A glutamate at the far end of a helix, just ahead of an acidic tail, stood out at this site: the starting nanobody gathered much of its CDR2 around it. The target was a protein of the HicA family toxin-antitoxin system from Streptococcaceae.

Target sequence: MGKEKELQKIKDNPKSVTPERLESLCKKYGFMWKQGTNHSITSHALLEESYPIPRHKPIKPVYVKKVIKMIEKVIELEEGLSDER

Starting nanobody: QVQLQESGGGLVQAGGSLRLSCAASGTDFPPVLMGWYRQAPGKERELVASIYATGRTKYADSVKGRFTISRDNAKNTVYLQMNSLKPEDTAVYYCAVGLGPSRDGTIRYDYWGQGTQVTVSS

Backbone model:
């Protein structure tokens, strides 16, 4: 249940989320996470745009909420894919 | 250049277990789709299990309840835990990945491993 439970916990309480905790969750959903000088940047193969997140601890809730929406969008997009059998 | 390294095959008695691993290298992102196919002599290659980057899975009916696919996106590695093995599971097992979808929303397995032999004796 690990990542689904963690996603819900962060969604229910986006305050006090560390960059490390959000990075770990993103990677479990297949995101890339690159740490720069002033921002971390996260991206996913299914999303057209990357998202910069300021490197403060904790991450402001507005950024956490946006990343959660991006994860939810990726889940939706994957369910819409057709794959070979 | 994407490369796939399979491991974990071998000989096992019926009722036993094996765990296959396949590490992908040379990708910019964790592959959107990873999976295992198998091919027995004289038969067509068939899908065994697939797993998406978010962890969503699919299984062939013949392996449901016995096999579990999983992945570690940080290591770009996919696993197949095979329990309650039967002689009918004897085959070469292939790891495969699809990096991402085409514009029509179709994703294909574009890269394949060399295969690892699994032999289940009665």

All structures and effects here came from computation and interface scoring, with no experiment behind them. Residues are numbered sequentially along each chain, not by an antibody scheme.

That glutamate, target E78, was hydrogen bonded by binder A53, T54 and R56, while binder Y52 lay against it. To one side, F29 of CDR1 rested on target M32, S43, H44 and A45. To the other, CDR3 followed the target's tail from L81 to E84. This design was the first baseline.

The first mutant, D28->Y/Y52->V, ranked far lower. Binder D28 had only grazed target M32, but Y52 had covered target E78 and L81 and hydrogen bonded to D83. Losing that ring was a plausible cause, although the mutant could not be placed reliably and the two substitutions were not separated.

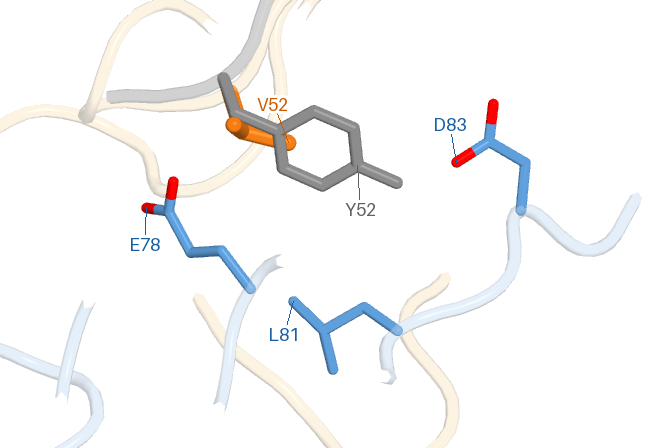
Y52->V beside target E78, L81 and D83, with the old side chain in gray, the new one in orange and target residues in blue. The close-ups each come from a single predicted structure, whose polar contacts are dashed; the description keeps to bonds found in a majority of the models.

P30->S/I107->N was predicted to be strongly deleterious. Binder P30 had sat against target G30, and I107 against L81 and D83, its backbone paired with that of S82. Both substitutions put polar groups where nonpolar ones had packed, but there was no trustworthy complex in which to check the consequences.

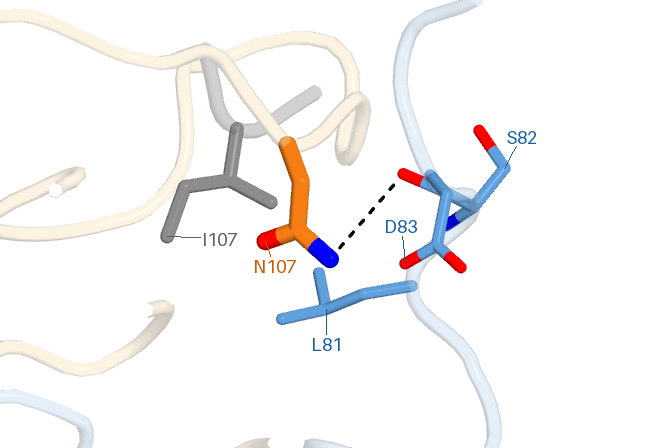
I107->N with target L81, S82 and D83.

F29->N/A53->W gave a large predicted loss. It removed the binder's ring from the patch around target H44 and put a very bulky side chain on a residue whose backbone had bonded to target E78. Either could have done the damage, and the binding mode was left uncertain.

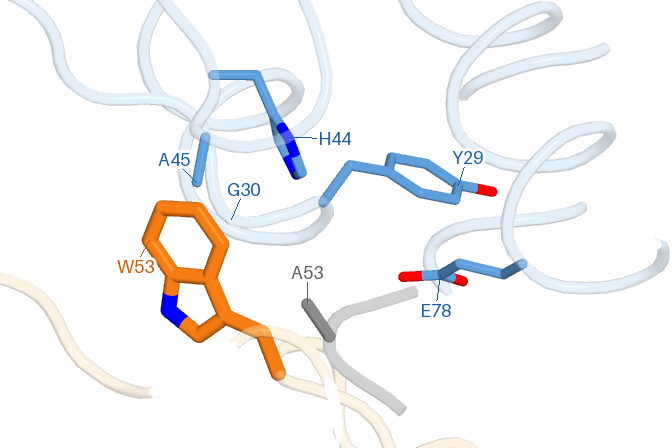
A53->W among target Y29, G30, H44, A45 and E78.

A53->I alone ranked far higher and became the baseline. The alanine's backbone bond to target E78 gave way to isoleucine packing against target G30 and H44, which suggested that alanine had left usable space there. Binder R56 also gained a salt bridge to E78, while binder N73 lost its bond to the target K27 backbone.

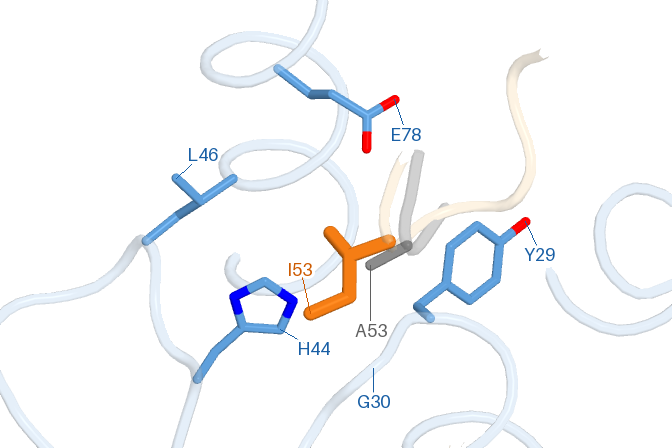
A53->I among target Y29, G30, H44, L46 and E78.

On that background, F29->E/I107->D was far inferior by the score. No dependable model of the complex emerged. Both hydrophobic residues had been packed against the target, so the cost of burying carboxylates was a likely factor, as was repulsion between binder D107 and target D83.

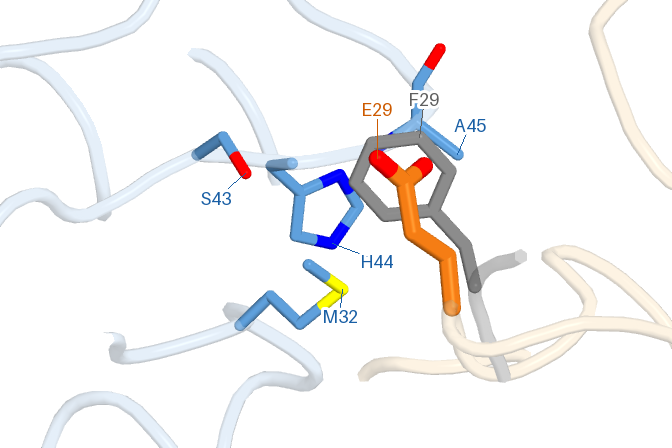
F29->E with target M32, S43, H44 and A45.

K58->R was predicted to be neutral and was not kept. Arginine formed a salt bridge with target D83 just as lysine had, and binder Y52 lost its hydrogen bond to that aspartate. Either cation appeared to serve in this setting.

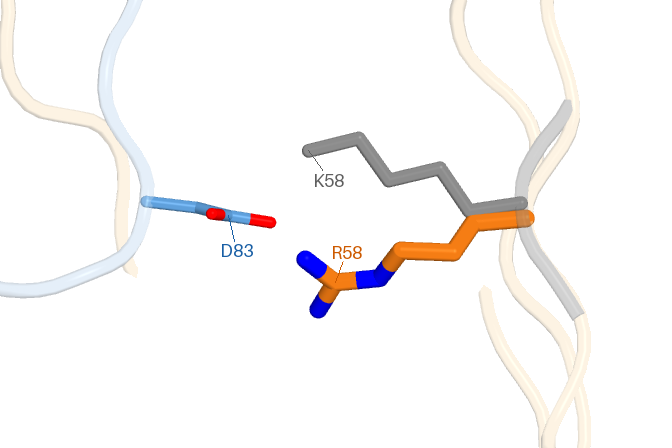
K58->R beside target D83.

Y52->F/Y109->K ranked lower. Phenylalanine still lay on target E78 and L81 but, lacking the hydroxyl, let go of D83. Packing on that aspartate also passed from binder I107 to L33. Binder position 109 only brushed the tail with either side chain, so the hydroxyl seemed the likelier cause, though it was not tested alone.

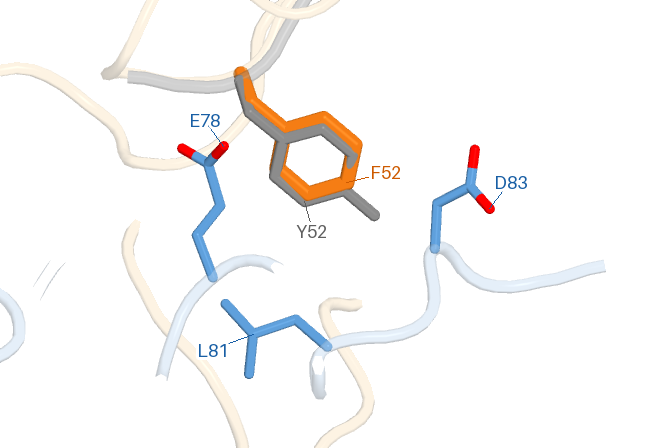
Y52->F with target E78, L81 and D83.

F29->Q/I53->S produced a predicted gain, and both substitutions were carried forward. Glutamine gave up the ring's contact with target M32 but stayed against H44 and A45, adding hydrogen bonds to the G30 and S43 backbones and the S43 side chain. Serine traded isoleucine's packing for hydrogen bonds to target H44 and E78 and recovered the backbone bond to E78. Nearby, binder D28 gained a salt bridge to target K34 and binder P30 settled on target G30 and F31, although binder R56 lost its salt bridge. This surface apparently rewarded well-placed polar groups, but the credit belonged to the pair.

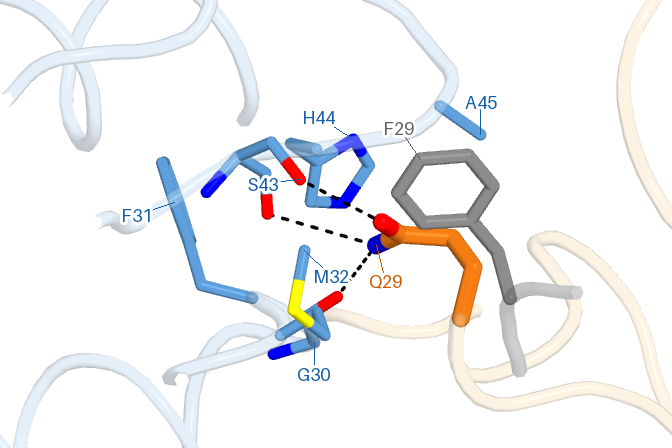
F29->Q among target G30, F31, M32, S43, H44 and A45.

With P30->R, the design ranked far below the new baseline. Proline had rested on target G30, F31 and M32; arginine still touched G30 and M32 and bonded to the F31 backbone. However, binder D28 lost its salt bridge and Q29 its bonds to the target backbone. The rigid proline had probably held CDR1 in the shape its neighbors needed.

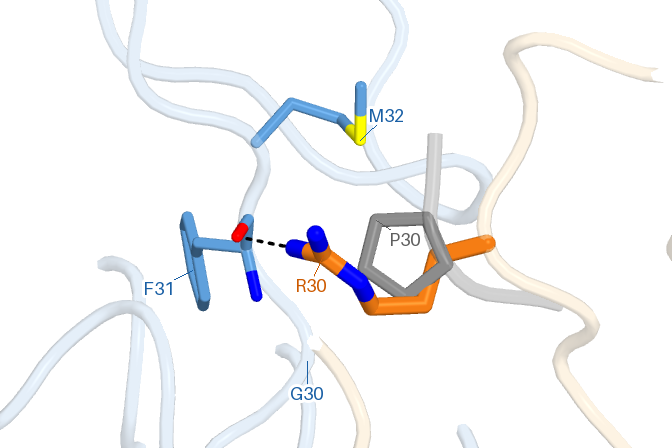
P30->R against target G30, F31 and M32.

G105->E left the ranking about the same, and glycine stayed. In this baseline, binder G105 only skimmed target L81, whereas the glutamate made a main-chain hydrogen bond with S82. Binder K58 also came close to the like-charged target R85, which may have offset any benefit.

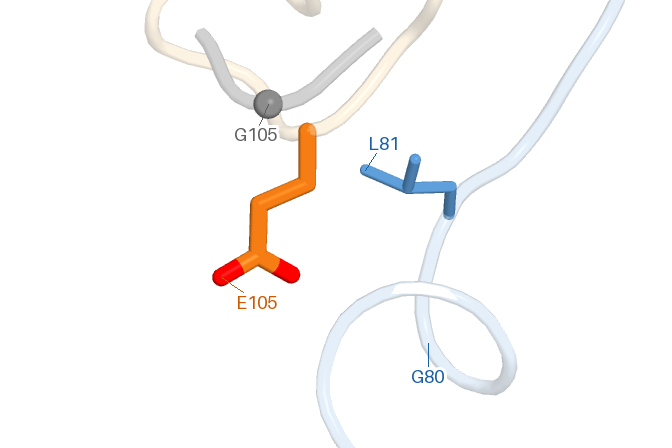
G105->E near target G80 and L81.

K58->R/I107->V was superior by the score and became the baseline. By this stage binder K58 had no persistent contact, and arginine restored the salt bridge to target D83. Valine kept isoleucine's packing on target L81 and regained backbone pairing with S82. The binder also closed in around D83: L33 packed against it, S50 hydrogen bonded to it and Y52 bonded to its backbone. A smaller residue at 107 may have let the tail seat better, but K58->R had been neutral only in a different background, so the gain could not be assigned to valine alone.

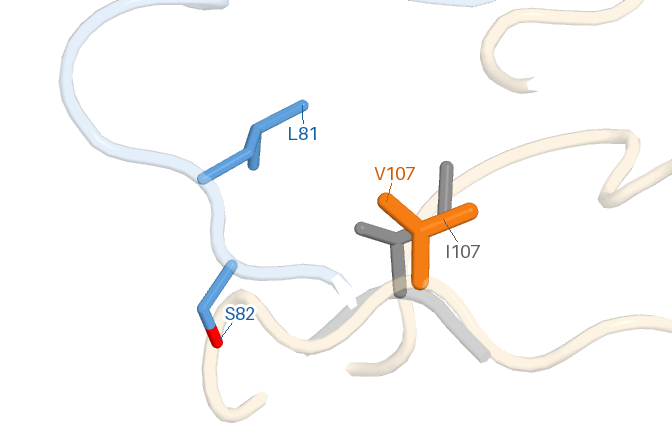
I107->V with target L81 and S82.

R58->K/V107->L was predicted to be deleterious. Lysine preserved the salt bridge to target D83 and leucine the backbone pairing with S82, but leucine no longer packed on L81. The new contacts from binder L33, S50 and Y52 to D83 all disappeared. This was consistent with a beta-branched residue fitting better at 107, though the loss of arginine could have contributed.

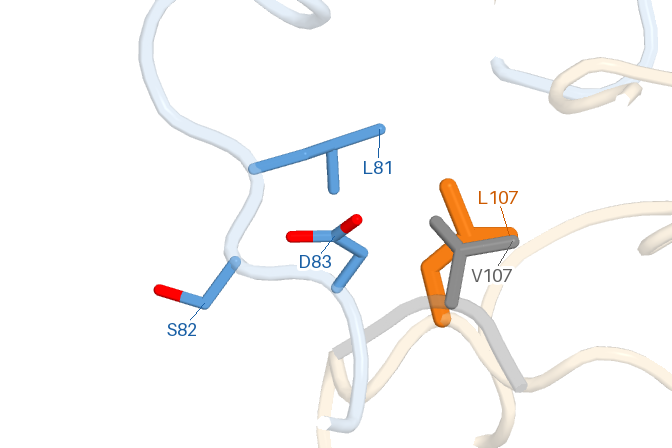
V107->L with target L81, S82 and D83.

D104->N/T106->I scored level with the baseline and was set aside. Binder position 104 made no lasting contact in either form, and isoleucine leaned on target E84 as threonine had. Binder R108 gained a salt bridge to E84 without evident benefit, perhaps because water competes well for charges near a chain end.

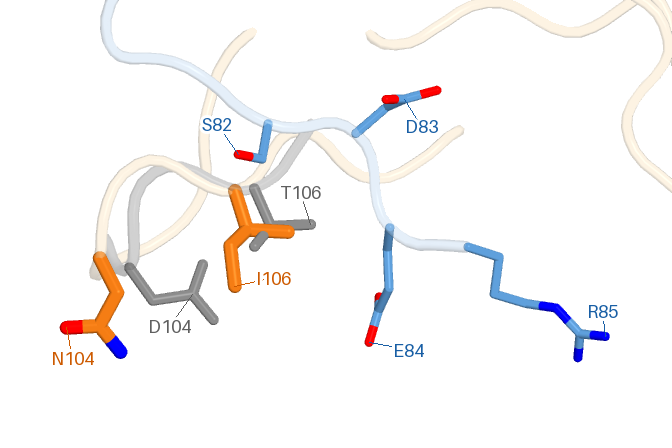
D104->N/T106->I along target S82, D83, E84 and R85.

L33->M/S50->G brought a predicted loss. Binder L33 had packed on target D83 and S50 had hydrogen bonded to it, and neither replacement held on to the target. Binder Y52 switched from the backbone of D83 to its side chain and R58 packed against it, but binder R56 lost its bond to the target L81 backbone and binder T106 left E84. The original pair seemed to help position the whole tail.

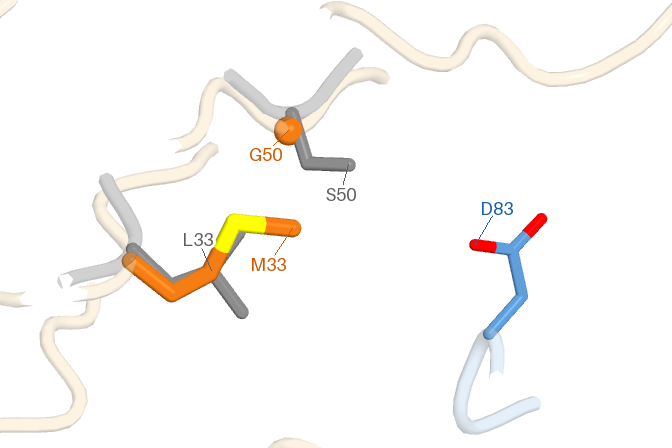
L33->M/S50->G around target D83.

For G105->R, the prediction was neutral, and the baseline was unchanged. Arginine retained glycine's main-chain bond with target S82, lay against L81 and reached the backbone of L77. The contacts did not explain why these additions earned nothing.

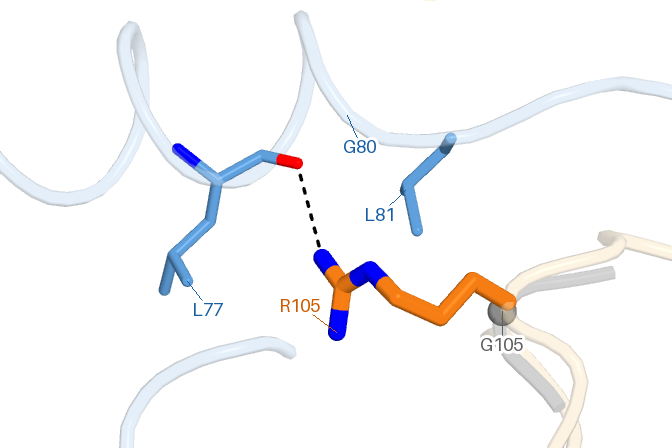
G105->R near target L77, G80 and L81.

S53->N/R108->Y ranked far lower. Asparagine kept a hydrogen bond to target H44 and touched G30 but lost serine's bonds to E78, and neighboring binder T54 came away from target I75. Tyrosine packed on target E84, which arginine had hardly reached. Disturbance of CDR2 was a reasonable suspect, although isoleucine had done well at 53 without those bonds and the tyrosine could not be cleared.

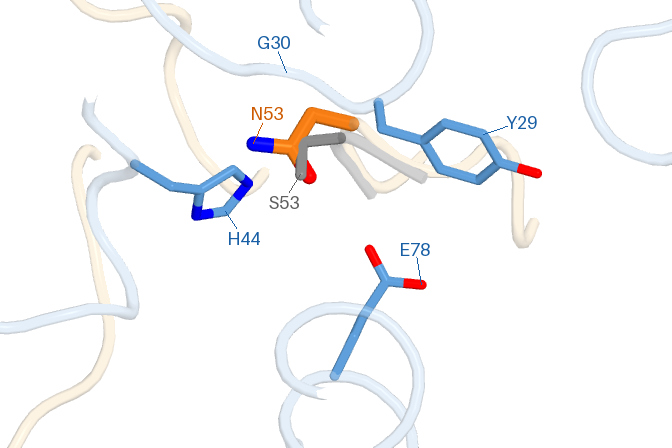
S53->N among target Y29, G30, H44 and E78.

The best design overall carried F29->Q/A53->S/K58->R/I107->V. It ranked far higher than the starting nanobody, and its interface was predicted with confidence.

Final sequence: QVQLQESGGGLVQAGGSLRLSCAASGTDQPPVLMGWYRQAPGKERELVASIYSTGRTRYADSVKGRFTISRDNAKNTVYLQMNSLKPEDTAVYYCAVGLGPSRDGTVRYDYWGQGTQVTVSS

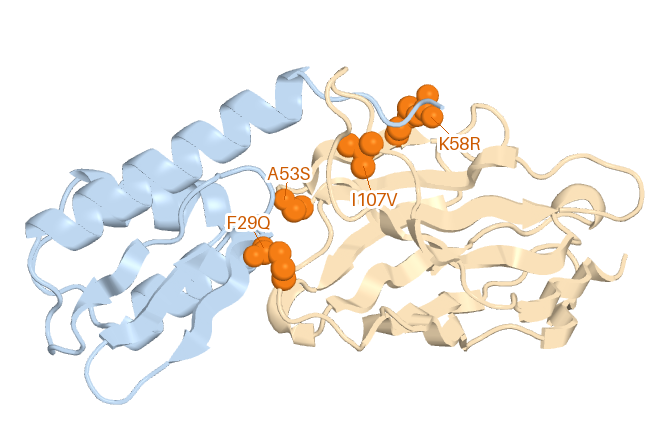
The whole final complex, with the target in pale blue, the binder in pale orange and the side chains that differ from the start as orange spheres.

Taken together, the predictions favored a binder that held the patch around target H44, the helix at E78 and the tail around D83. In CDR1, that meant a glutamine at 29 able to both pack and hydrogen bond, with proline at 30 and D28 facing target K34. At binder position 53, isoleucine worked through packing, but serine bridging target H44 and E78 did better when paired with Q29. Binder T54 and R56 also held E78 and were never varied. For the tail, the preferred arrangement was binder L33, S50, Y52 and R58 around target D83, with a compact valine at 107 resting on L81 and pairing with the S82 backbone.

Binder positions 104 to 106 tolerated the substitutions tried but offered no predicted gain. The clearest thing to avoid was arginine in place of P30. On the weaker evidence of paired substitutions, the predictions also disfavored asparagine or glutamate at 29, tryptophan or asparagine at 53, leucine or a polar residue at 107, and giving up the tyrosine at 52 or the leucine and serine that cradled target D83.